Designing a Minibinder Against a HicB Family Protein

How does a small helical protein grip a surface that is both oily and acidic? This site on a HicB family protein sets aromatic and aliphatic side chains among carboxylates, across strands and helices. Covering nonpolar groups is favorable, but covering a charge without supplying a partner is costly.

The target sequence: MRDTAAVIHRNGQGSPDYVIVLTFEFSQESNQWVGLCLELGTSTFGDTLEQTRLELQEAVELQLNEVERLGYIEDYLAENHVRAVPIDAVTTSGFAVAGDIR

The starting binder: SRRLRRRLLRVAQEIVRQVFRIVRRSEKRNKAKRKVKKYGFTELVDAEDEEEFEELLEEFVEEIREELDEEQREELDEIIEEALEEVLR

Every structure and binding verdict here is computed, not measured. Each design makes replacements in the template, the best binder so far, and is compared with it.

Q: Is Q13D+K33F expected to enhance or reduce affinity?

A: It is expected to reduce it greatly, and no reliable pose emerges. In the template, binder Q13 rests on target Q63, while K33 lies against target F45, hydrogen-bonds to its backbone and pairs with E55. Phenylalanine can supply neither polar interaction, though D13 may share the blame.

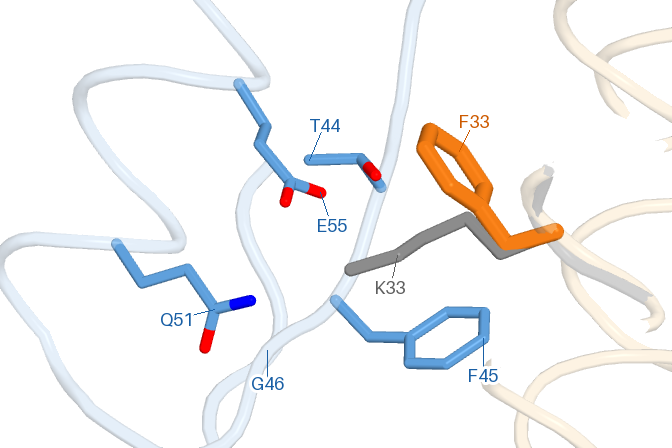
K33F laid onto the template's pose near target F45 and E55, with the old side chain gray, the new one orange and target residues blue. The close-ups each come from a single predicted structure, whose polar contacts are dashed; the text counts only contacts that most of the models share.

Q: How does binding shift, if at all, with R29E+K33L?

A: It is predicted to shift far downward, leaving the placement uncertain. Binder R29 normally hydrogen-bonds to target Q32 and forms a salt bridge with D47. Glutamate would face that aspartate with like charge, and leucine at 33 cannot pair with target E55.

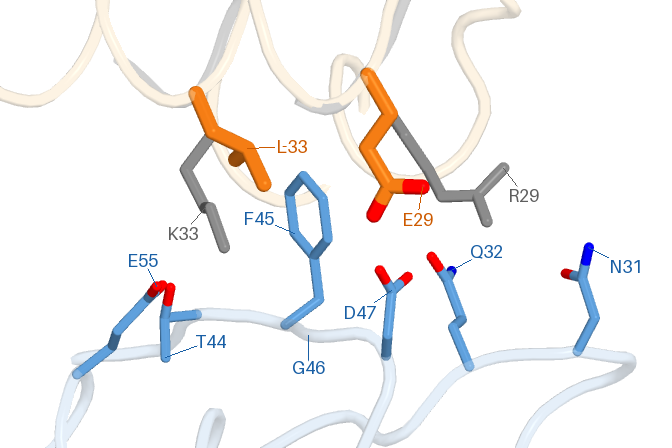
R29E+K33L laid onto the template's pose near target Q32, F45, D47 and E55.

Q: Does R29W+D46Q damage the interface?

A: Yes, predicted binding suffers. Binder W29 still lies against target F45 but lacks arginine's bonds to Q32 and D47. Q46 removes a like-charge encounter with target E66, along with a salt bridge to R69, which binder E48 picks up. The lost bonds at 29 are a plausible cause.

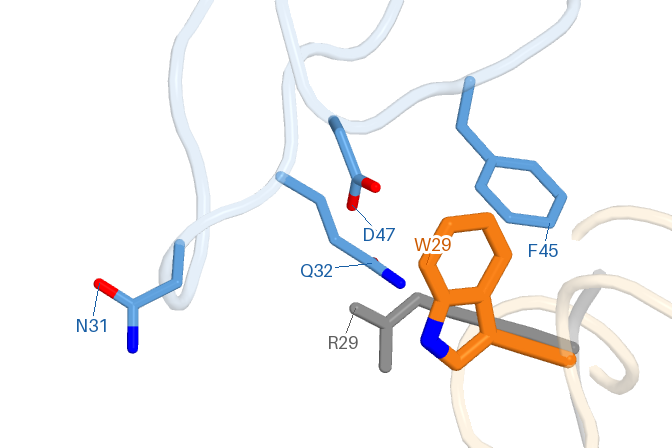
R29W beside target Q32, F45 and D47.

Q: Suppose Q13N+R24Q+D46I is claimed to bind better than the template. Agree or disagree?

A: Disagree; it is modelled as far worse, with no dependable pose. The template's R24 pairs with target E29, makes a backbone hydrogen bond with Q32 and covers V34 and F45. Glutamine lacks its charge and reach, but the replacements at 13 and 46 could also contribute.

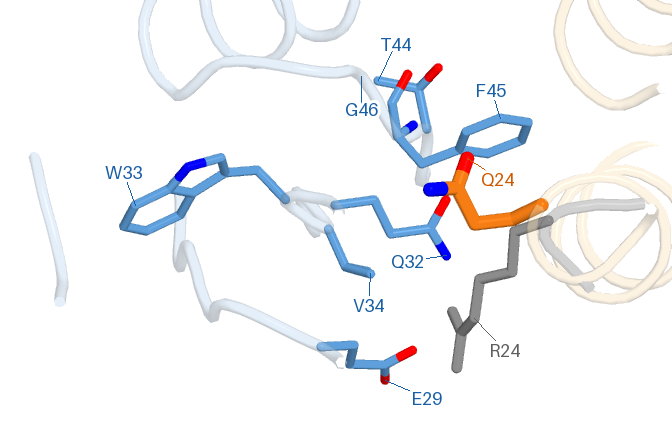
R24Q laid onto the template's pose near target E29, Q32, V34 and F45.

Q: Does V23S+K33L+K37N improve binding, or is it a liability?

A: It is predicted to be a serious liability. Binder S23 gives up valine's contact with target F45, and neither L33 nor N37 can keep the lysines' salt bridges to target E55. The binder shifts, and its Q13 leaves target Q63 for Y76. Those charge pairs may help hold it in register.

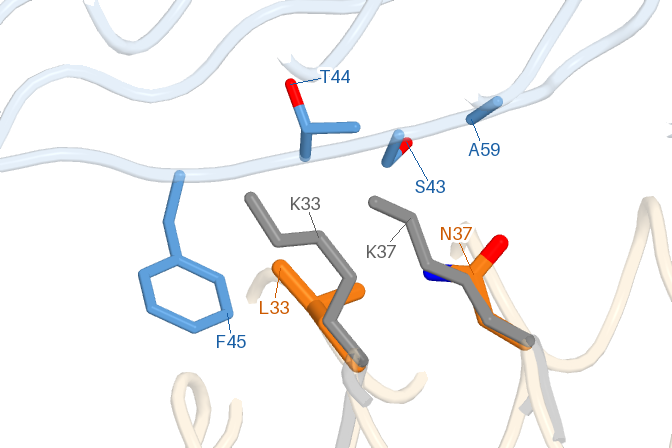
K33L and K37N near target T44, F45 and A59, with the old binder laid onto the new pose.

Q: What is the likely effect of R10K+D46W?

A: A loss in predicted binding. Binder R10 reaches target E79, whereas the shorter lysine finds no lasting partner despite having the same charge. W46 lies against target E66 and R69, trading a salt bridge for packing. Either change could be costly.

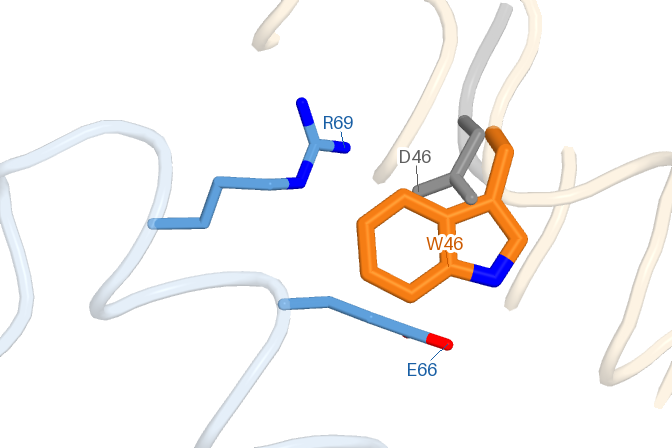
D46W beside target E66 and R69.

Q: Should Q13V+R17Y+F41N raise or lower affinity?

A: It is expected to lower it sharply, and no convincing complex forms. In the template, binder R17 hydrogen-bonds to the backbone of target L40, while Q13 and F41 touch target Q63 and A59. Tyrosine may be unable to reproduce that backbone bond, but the three effects cannot be separated.

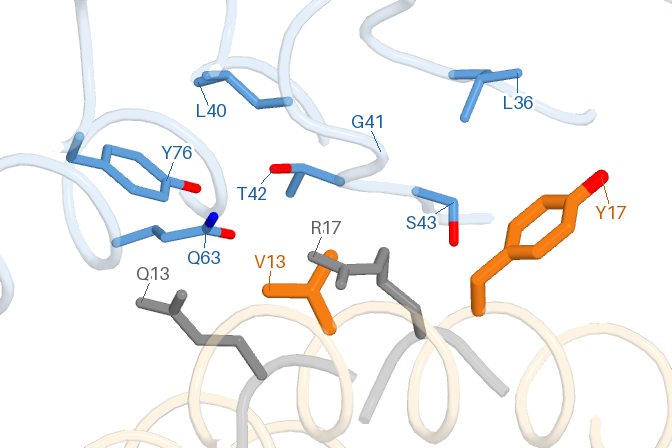
R17Y and Q13V near target L40, G41 and Q63.

Q: Which way, if any, does R2E+F20L+K33R move binding?

A: Upward, by prediction, and this design becomes the template. Binder R33 keeps lysine's bonds to the target F45 backbone and E55, and adds packing against E55, as suits its broad guanidinium group. L20 retains target F45 but leaves S43, and E2 has no stable contact. Nearby, binder N30 gains a hydrogen bond to target D47, while R24 takes over from R29 in hydrogen-bonding to target Q32. No single replacement can claim the gain.

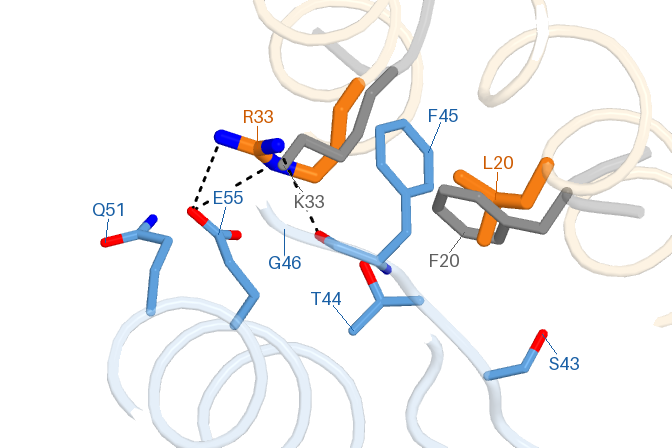
K33R and F20L near target S43, F45 and E55.

Q: Is the interface harmed by R33H+V45I?

A: Yes, modelled binding suffers badly. Binder H33 hydrogen-bonds to target T44 but loses the F45 backbone bond and the E55 salt bridge, and the link from binder N30 to target D47 disappears. I45 touches target E66 just as valine does, so suspicion falls on the short, mostly neutral histidine.

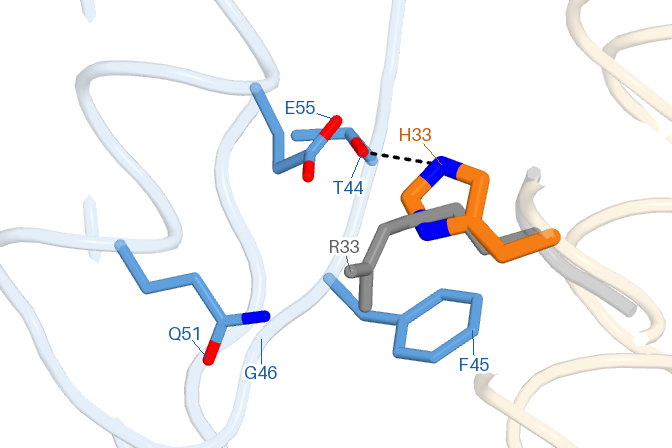
R33H beside target T44, F45 and E55.

Q: The claim is that R6Y+Q13L outbinds the template. Does it stand?

A: It does; predicted binding is better, and both replacements carry forward. Where binder R6 touches only target Y72, tyrosine meets V67, Y72 and Y76, a good chemical match for a ring. L13 keeps the contact with target Q63, and binder R10 gains packing on Y76. Fuller coverage of this nonpolar patch probably helps.

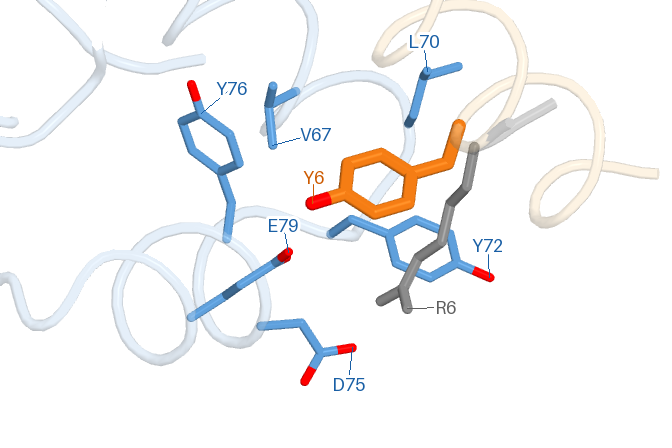
R6Y among target V67, Y72 and Y76.

Q: Is E2Q+R3F+R33Y an asset or a liability?

A: A major liability, as computed. Binder Q2 only grazes the target, and F3 adds contact with target Y72. Y33 hydrogen-bonds to target E55 but gives up the salt bridge and the F45 backbone bond, while binder R29 loses its pairing with target D47. Added aromatic contact apparently cannot repay those losses.

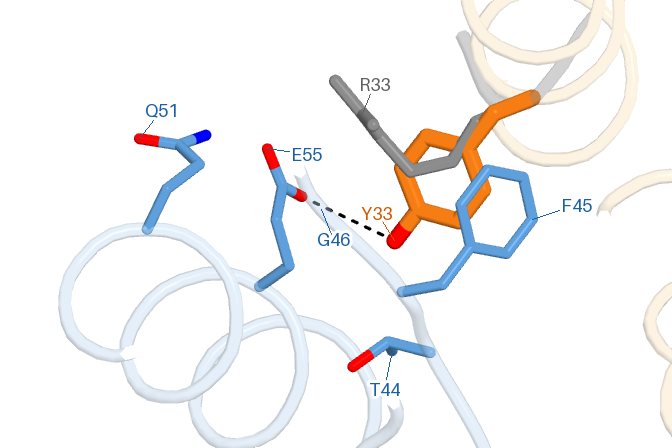
R33Y beside target T44, F45 and E55.

Q: What is R24D+R33K+L76F likely to do?

A: It brings a large predicted loss, with no trustworthy pose. Lysine at 33 is compatible with the starting complex, and binder L76 has no regular target contact. That points toward D24, which would offer target E29 a negative charge in place of arginine, although F76 might disturb the binder's fold.

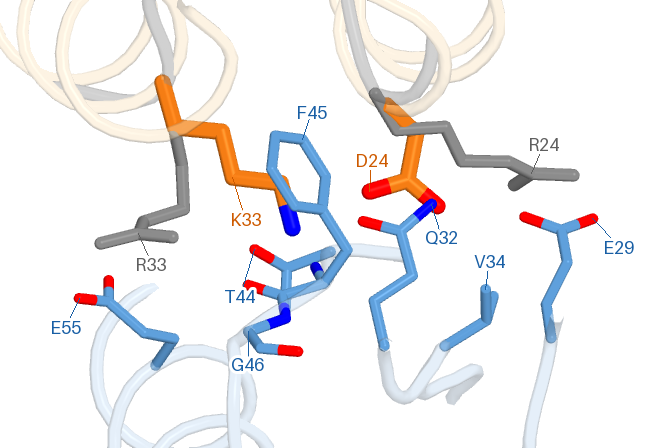
R24D and R33K laid onto the template's pose near target E29, F45 and E55.

Q: Do we expect Y6R+L13Q+L56V to strengthen or weaken affinity?

A: We expect it to weaken greatly. Back at arginine, binder position 6 keeps only target Y72, and R10 loses its packing on target Y76. Q13 still touches target Q63. This supports the earlier pair of replacements, though binder V56, which makes no consistent target contact, could add a cost of its own.

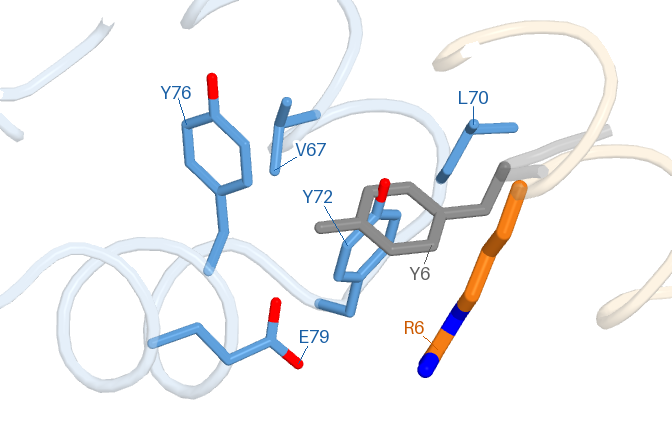
Y6R near target V67, Y72 and Y76.

Q: Where does binding go with Y6A+L20Q+V23F?

A: Far downward in the prediction, and the pose is unresolved. Alanine removes the ring that covers target V67, Y72 and Y76. Binder positions 20 and 23, which both rest on target F45, become polar and bulky respectively. Both nonpolar regions are disturbed at once, so blame cannot be assigned.

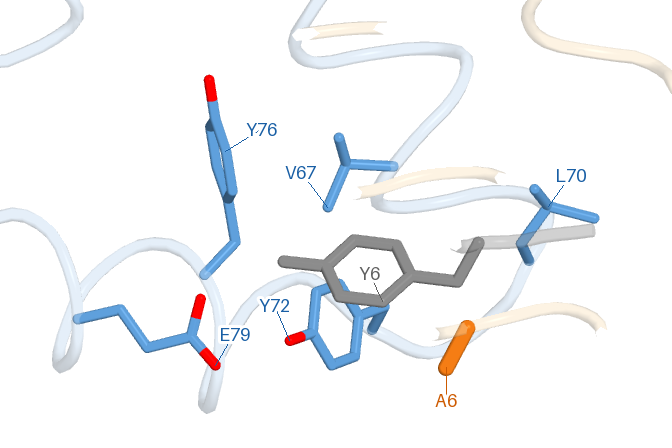
Y6A laid onto the template's pose near target V67, Y72 and Y76.

Q: Does R5Y+L9Y+F41I hurt the interface?

A: Yes, computed binding falls steeply. Binder Y5 moves from target L70 to Y72. Y9 hydrogen-bonds to target Y76 but abandons E66 and L70, and binder Y6 loses target V67. The extra rings may crowd the patch, and I41's contacts with target A59, L62 and Q63 evidently do not compensate.

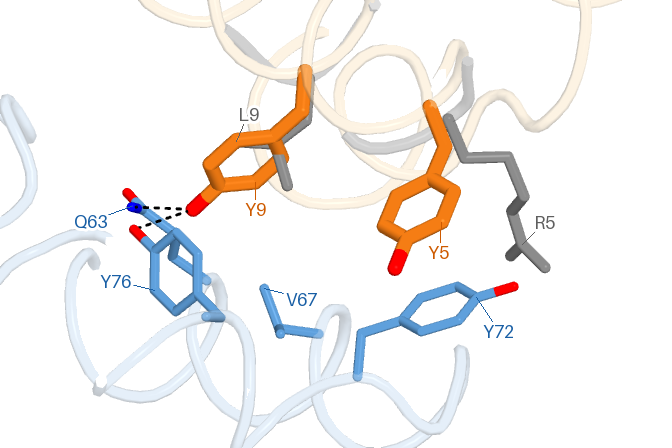
L9Y and R5Y near target V67, Y72 and Y76, with the old binder laid onto the new pose.

Q: Someone claims that N30K+K37H makes a better binder. Do we agree?

A: No, it is predicted to bind much worse. Binder K30 turns a hydrogen bond with target D47 into a salt bridge, but H37 scarcely reaches target E55 and E58, both of which pair with lysine. Losing those two pairings is the likelier cause.

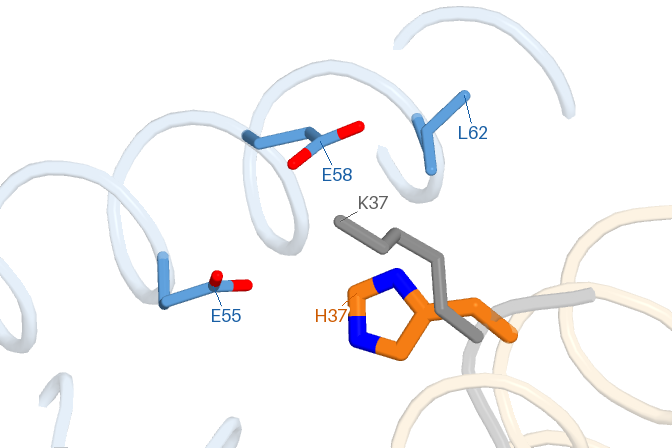
K37H near target E55 and E58.

Q: Does L20M+F41E help binding or hinder it?

A: It is predicted to help, and this design becomes the template. Flexible binder M20 keeps leucine's contact with target F45. E41 gives up phenylalanine's packing on target T42 and A59 and only brushes the surface. Binder K37 gains packing on target E55 as R33 loses it, and R17 regains target G41. These small exchanges do not clearly explain the improvement.

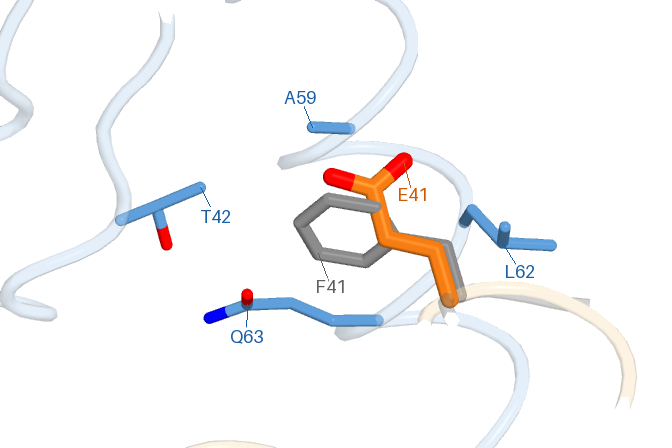
F41E near target T42, A59 and L62.

That design is the best overall, with a confidently modelled interface and far better predicted binding than the start. It carries R2E+R6Y+Q13L+F20M+K33R+F41E.

Its sequence: SERLRYRLLRVALEIVRQVMRIVRRSEKRNKARRKVKKYGETELVDAEDEEEFEELLEEFVEEIREELDEEQREELDEIIEEALEEVLR

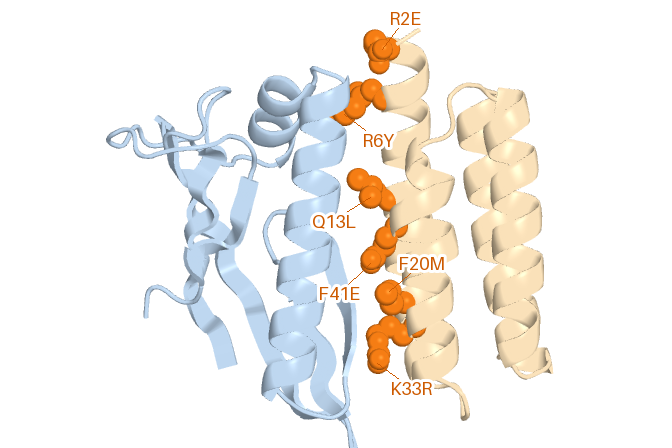
The final complex, with the target pale blue, the binder pale orange and side chains that differ from the start as orange spheres.

So what does this target want? Replacements always come in groups here, so each preference is an inference. The predictions favor nonpolar cover from the binder's first helix: tyrosine at 6 and leucine at 9 over the target's V67, L70 and Y72, leucine at 13 against Q63, and methionine at 20 with valine at 23 on F45.

Around that cover, they favor long, positive side chains: binder R10 for target E79, R24 for E29, R29 for D47, R33 for E55 and the F45 backbone, and K37 for E55 and E58. Binder position 41 needs no ring. The predictions disfavor acids at 24 or 29, neutral residues at 33 or 37, shrinking position 6, and adding rings at 5 and 9 together.